Designing a minibinder against 6-carboxy-5,6,7,8-tetrahydropterin synthase

A surface rich in histidines, glycines and polar side chains is awkward to bind. It offers little hydrophobic area, and any polar group a binder covers needs a new partner to replace the water it loses. That was the problem at this site on 6-carboxy-5,6,7,8-tetrahydropterin synthase from Acidobacteriota.

The target sequence was: MTRRYQFAASHRLHSDQLSAEENRSLYGKCNNPYGHGHNYVVEVSVRGPVDEATGRTVDIVLLDELVRREVVQPFDHRNLNAEVDAFTKAVATSENLGFEICRRLKRNWKEVFPGEWPKLEKIRIGETARNIFEVGADEIE

The starting design, a minibinder of 92 residues, was: NEYELKKELMELAKEDEEAAEFAEILAMAVMAGFSDKEMEKIAKKFNLPKEKEYIEIFRKAKSLSKRQKRRFAIMVMADLMDLFEEKGYYYR

Modelled complex:
Amino acid sequence: MTRRYQFAASHRLHSDQLSAEENRSLYGKCNNPYGHGHNYVVEVSVRGPVDEATGRTVDIVLLDELVRREVVQPFDHRNLNAEVDAFTKAVATSENLGFEICRRLKRNWKEVFPGEWPKLEKIRIGETARNIFEVGADEIE
Amino acid sequence: NEYELKKELMELAKEDEEAAEFAEILAMAVMAGFSDKEMEKIAKKFNLPKEKEYIEIFRKAKSLSKRQKRRFAIMVMADLMDLFEEKGYYYR
């Protein structure tokens, strides 16, 4: 089963490992100090057996609360570089955002879903209709 | 509120690429705390048939709370990125 969530955030593509000129050359307008924004779409895919009593693989209320608490609320209407600790050193790319979302969900998964099932399968994040990144849960520790 | 103000700005920004570029500058200027005079100077460098409507949006956005200004600017920048990609105004 896959659930879709949305948040709006701004970010700056900037690496502290690069000079100012290297950053401007590599990231162009995306390196501007005020940042730029995206309407992010996050898809959370969950795997499990279909419950015979409910016909569902996951308790949607519990999943939605987990994702809103750990992903949507911390990122929505935020500047990722300035307001999200994960991006104080990591470049706030869609790839790194996808990895961070996956880590946040995995870290809290057993607290919400203590049984063998359901399991987090993957995260898909889109920053635009064309720019989409996908992370399998098995790709993150 | 900041949602209605963003909607008004985005309607203006759809006219052409120059309008979209100015809307982005407007959002940044709200966050940077530009004066009305500074914004008016920048607007004169653009060919904006509805310049006075942009300036009014700017003034209204400046009266928002700090949190509302941030939400306004983020929503404008996010919607402009989608518009740039849709129209072929390549940002990167």

All structures and binding effects here were inferred by computation rather than observed. Each candidate was compared with the reference, the best design up to that point. The starting design could not be placed reliably on the target, so none of its residues had dependable contacts.

The first candidate carried Glu24Gln, in the binder's second helix. After this mutation, predicted affinity was about the same. Removing the charge left the binding mode unresolved, and the starting design remained the reference.

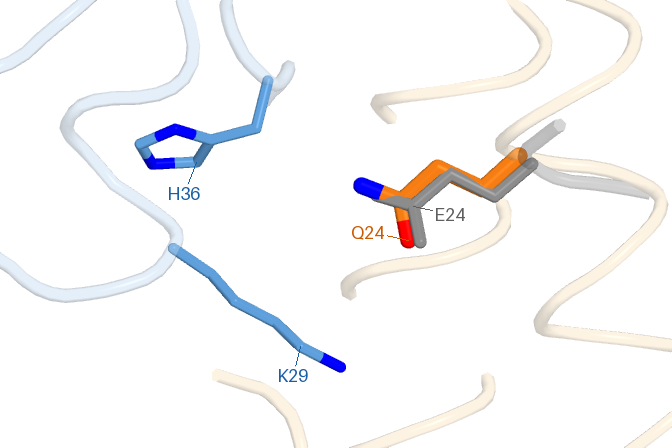
Glu24Gln near target Lys29 and His36, with the old side chain gray, the new one orange and target residues blue. Throughout, dashed lines are the polar contacts of just the one model drawn; the discussion ignores those that don't recur across predictions.

Glu85Ile changed the fifth helix. In our computational screen, it was predicted to weaken binding. The branched hydrocarbon brought no settled pose, so there were no contacts to explain the loss.

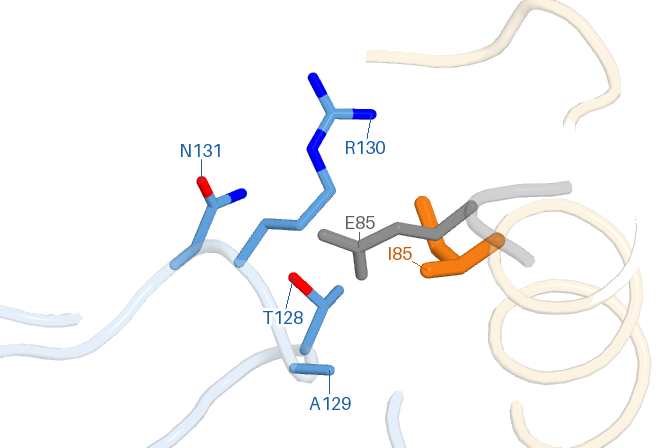
Glu85Ile with target Thr128, Ala129, Arg130 and Asn131.

Ala78Gln, also in the fifth helix, was assessed next, and the modelled binder underperformed the reference. A longer side chain may have been hard to accommodate, though the placement stayed uncertain.

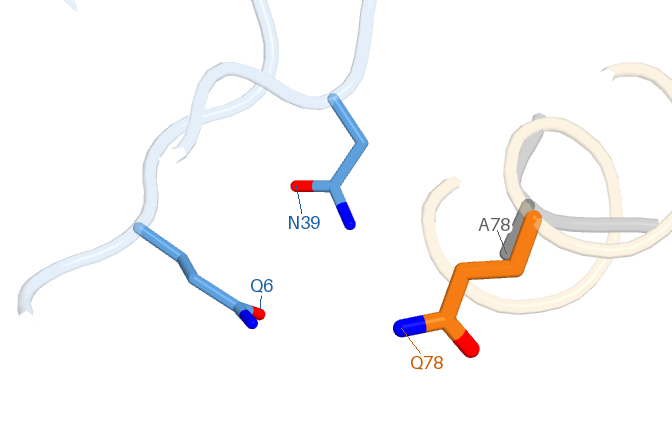
Ala78Gln with target Gln6 and Asn39, the old binder superposed on the new pose.

Ala32Val+Ile74Lys altered the second and fifth helices together. With both mutations made, recognition was expected to deteriorate. No clear pose emerged, and neither change could be blamed alone.

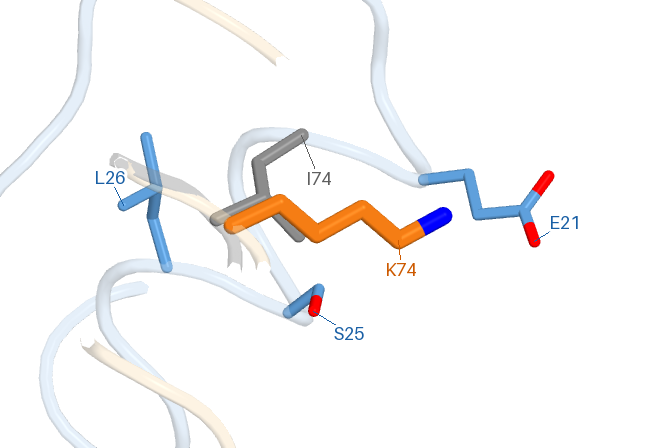
Ile74Lys with target Glu21, Ser25 and Leu26, the old binder superposed on the new pose.

Ala32Val+Tyr91Arg paired the same valine with a change in the binder's terminal loop. After these mutations, predicted affinity was lower, again without a defined interface. Val32 was common to both pairs but was never tried by itself.

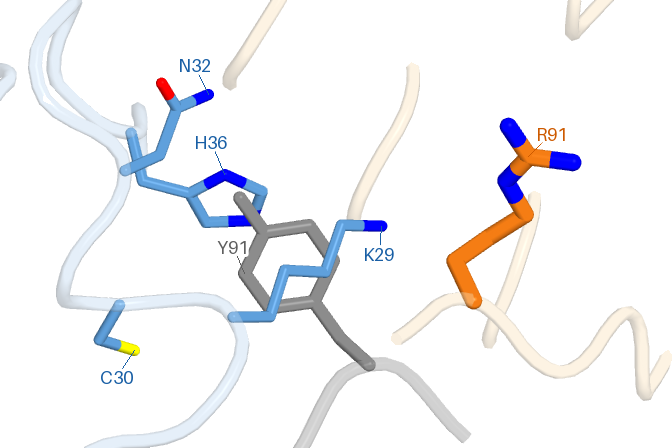
Tyr91Arg with target Lys29, Cys30, Asn32 and His36.

Ile25Val+Met28Tyr changed two residues a turn apart on the second helix. The screen predicted stronger binding, and this became the reference. The binder now had a defined pose, with Tyr28 lying against target Tyr34 and Val25 making no persistent contact. Packing between the two aromatic rings plausibly anchored it, although this candidate alone could not apportion the credit.

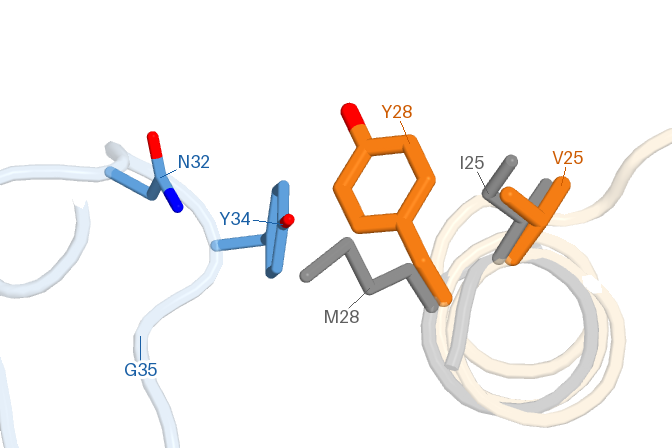
Ile25Val+Met28Tyr with target Asn32, Tyr34 and Gly35.

Asp82Glu lengthened a fifth-helix side chain that hydrogen-bonded to target Asn39. On assessment, the candidate was predicted to underperform the reference, and its pose became uncertain. Since the charge was unchanged, the extra methylene probably put the carboxylate out of position.

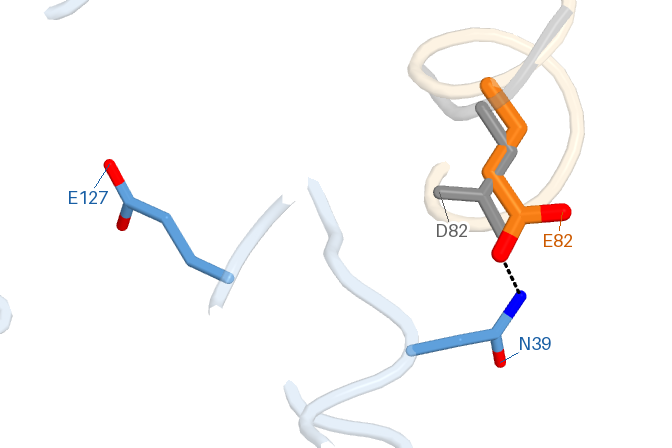
Asp82Glu with target Asn39 and Glu127.

Met81Tyr replaced the neighbouring methionine, which rested against target His36 and His38. With tyrosine there, recognition was expected to worsen. The defined pose was lost, perhaps because a rigid ring could not fit where a flexible chain had.

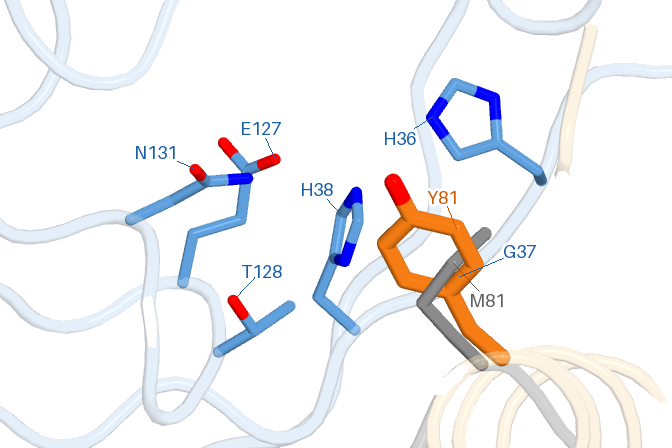
Met81Tyr with target His36, Gly37, His38, Glu127, Thr128 and Asn131.

Tyr28Met removed the ring that touched target Tyr34 while keeping the binder's Val25. After this reversion, computed affinity fell and the binder could no longer be placed. Val25 was therefore insufficient, and the earlier gain depended on Tyr28.

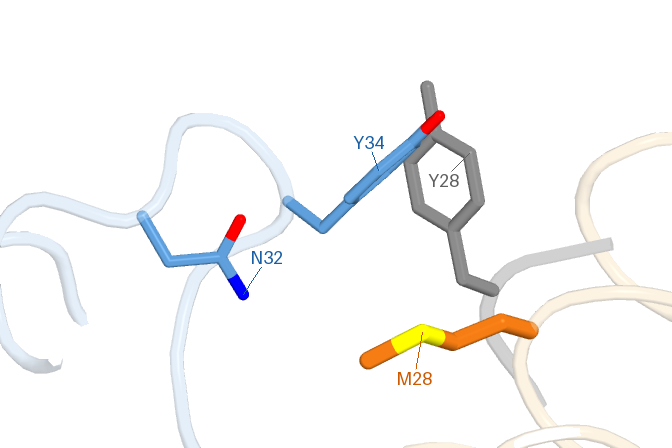
Tyr28Met with target Asn32 and Tyr34.

Arg70Ala+Met81Phe changed two fifth-helix residues. The arginine had formed a salt bridge with target Glu83 while lying near the like-charged Arg78, and the methionine had touched target His36 and His38. The screen predicted weaker binding, with no reliable pose. Crowding by a ring at position 81 would fit the tyrosine result, but the missing salt bridge could also have mattered.

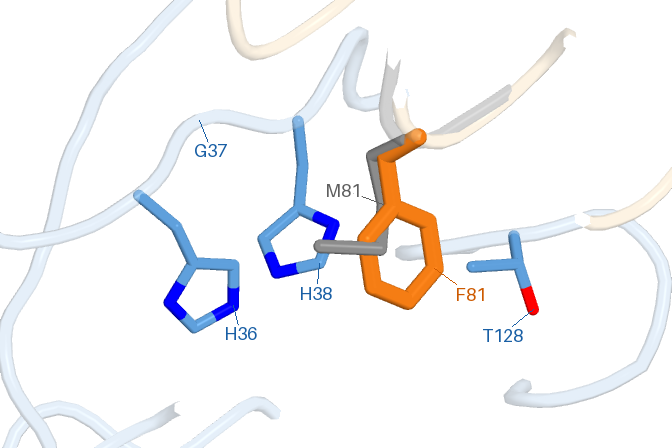
Met81Phe with target His36, Gly37, His38 and Thr128.

Arg71Ala shortened a fifth-helix residue that leaned on target His77. When assessed, the modelled binder outperformed the reference and replaced it. Ala71 kept the His77 contact, and the binder's Tyr3 gained one too. A methyl group apparently sufficed, sparing the cost of confining a long, charged side chain.

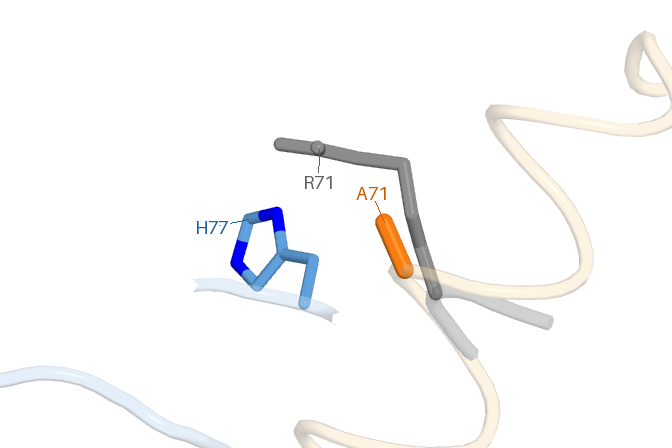
Arg71Ala with target His77.

Tyr28Phe+Ala71Arg restored that arginine beside target His77 and took the hydroxyl from Tyr28, which now both touched target Tyr34 and hydrogen-bonded to the Gly35 backbone. With this pair, recognition was expected to deteriorate, and the pose was lost. Arg71 had allowed a defined pose alongside Tyr28, so the hydroxyl probably mattered, although its hydrogen bond did not appear in every reference.

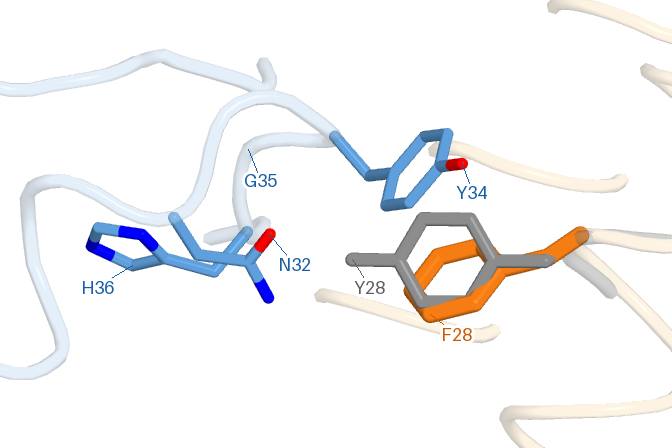
Tyr28Phe with target Asn32, Tyr34, Gly35 and His36, the variant superposed on the earlier design's pose.

Arg70Tyr replaced the arginine that paired with target Glu83 close to target Arg78. After the mutation, predicted affinity was essentially unchanged, and the reference kept Arg70. Tyr70 lay against target Asn79, while the binder's Arg67 took over the Glu83 salt bridge and hydrogen-bonded to the backbone of target His77. The neighbouring arginine seems to have compensated.

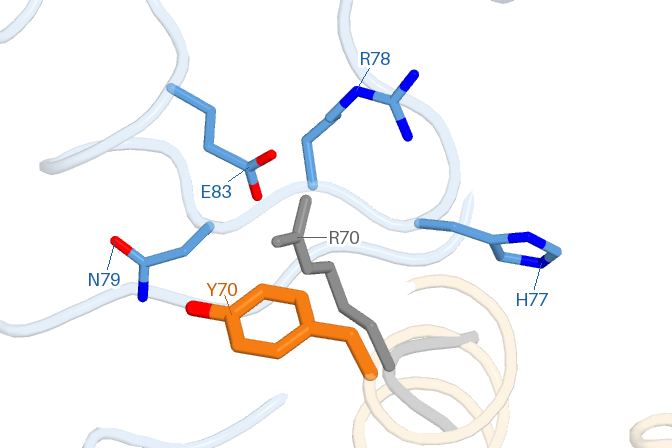
Arg70Tyr with target His77, Arg78, Asn79 and Glu83.

Glu24Asn revisited a glutamate that had no lasting contact with the target. In the screen it was predicted to strengthen binding, and it was carried forward. Asn24 hydrogen-bonded to the backbone of target Gly35. The binder's Val25, Arg70 and Met77 gained contacts with target Tyr34, His77 and Gly35, respectively, while its Tyr3 left His77 and its Ile74 left target Arg78. The short amide probably had a suitable reach for the exposed backbone. Glutamine had made little difference, but it was tried before there was a defined pose, so length may not be the whole explanation.

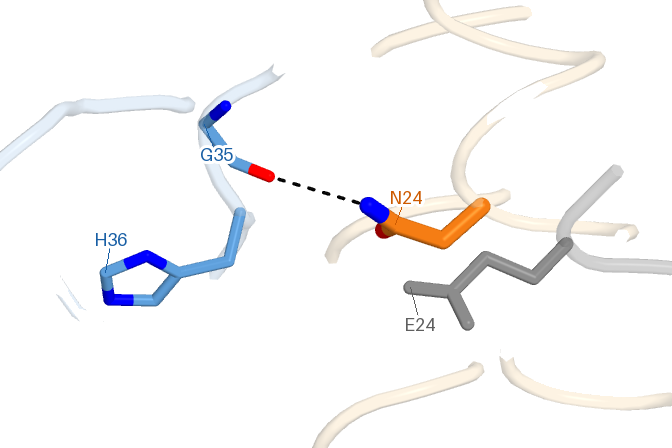
Glu24Asn with target Gly35 and His36.

Met81Val put a short, branched residue in place of the methionine against target His36 and His38. On assessment, it was predicted to outperform the reference by a wide margin, and it became the new one. Val81 touched only His36, but the binder's Met77 gained a backbone-to-backbone hydrogen bond with target Gly37, Ala78 settled against that glycine, and Glu85 hydrogen-bonded to target Thr128. Less bulk probably let the helix seat more closely, consistent with the poor showing of both candidates with a ring here.

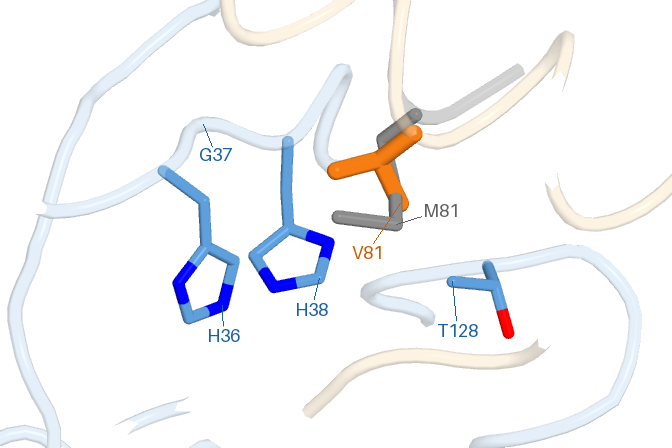
Met81Val with target His36, Gly37, His38 and Thr128.

Ala73Tyr enlarged a fifth-helix residue that made no consistent target contact. With this mutation, recognition was expected to deteriorate sharply. Tyr73 hydrogen-bonded to the backbone of target Tyr34, but the binder's Arg70 lost its packing against target His77, and Met77 came away from target Ser10 and Gly35. The ring likely propped the helix off the surface, costing more than the new bond repaid.

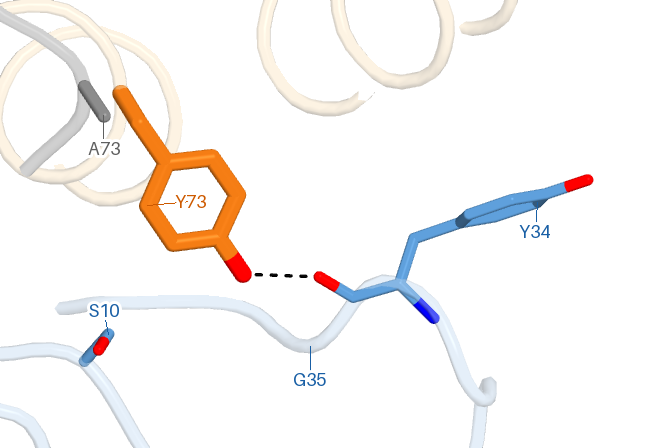
Ala73Tyr with target Ser10, Tyr34 and Gly35.

Phe84Leu changed another fifth-helix residue with no stable hold on the target. After it, predicted affinity was higher, and the mutation was kept. Leu84 made no regular contact either, and the binder's Glu85 lost a hydrogen bond to the backbone of target Arg130. The contacts did not explain this gain.

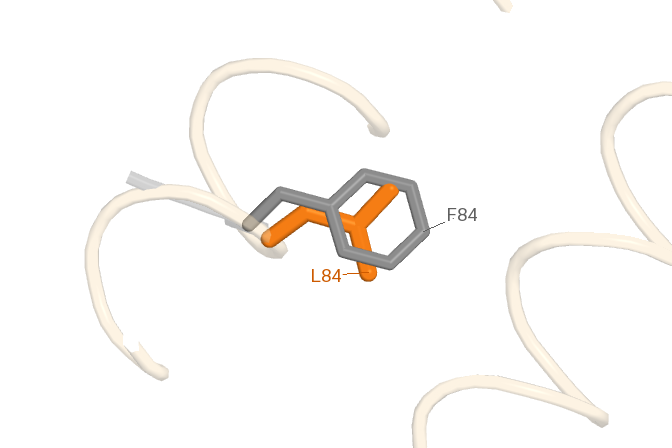
Phe84Leu, with no target residue close enough to be drawn.

The best design overall thus carried Glu24Asn+Ile25Val+Met28Tyr+Arg71Ala+Met81Val+Phe84Leu. It had a confidently modelled interface and was predicted to bind far better than the starting design.

Its sequence was: NEYELKKELMELAKEDEEAAEFANVLAYAVMAGFSDKEMEKIAKKFNLPKEKEYIEIFRKAKSLSKRQKRAFAIMVMADLVDLLEEKGYYYR

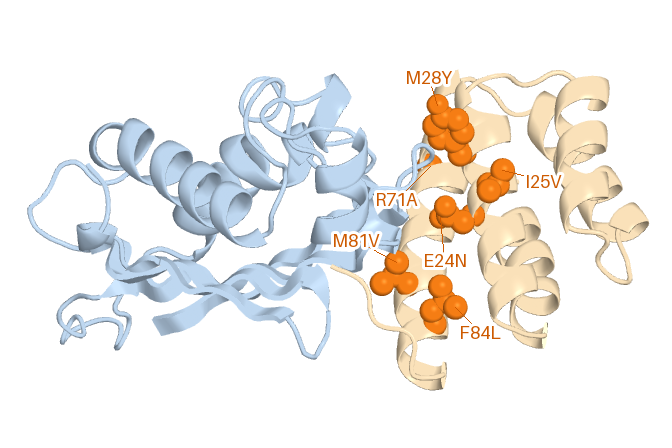
The final complex, with the target pale blue, the binder pale orange and side chains that differ from the start as orange spheres.

Taken together, the predictions favored a binder that fitted two helices closely against the target stretch from Tyr34 to Asn39. On the second helix, that meant tyrosine at 28 against target Tyr34, with Val25 alongside, and asparagine at 24 for the Gly35 backbone. On the fifth, it meant alanine at 71 and 73, compact valine at 81, short aspartate at 82 for target Asn39 and, for unclear reasons, leucine at 84. The binder's Ile74, Met77 and Ala78 supplied much of the packing, across target residues 8 to 10 and 35 to 39. Position 70 accepted arginine or tyrosine.

Largely polar contacts completed the modelled interface, though most were not tested individually. The binder's Glu17 paired with target Lys29, Asp79 with Asn39, and Glu85 with Thr128. In its tail, Tyr90 engaged target Arg130, Tyr91 lay against target Lys29, Cys30 and His36, and Arg92 formed salt bridges with target Glu95 and Glu127. The predictions argued against giving up Tyr28, lengthening Asp82, or putting aromatic bulk at binder positions 73 or 81, where a close approach appeared to be worth more than a larger side chain.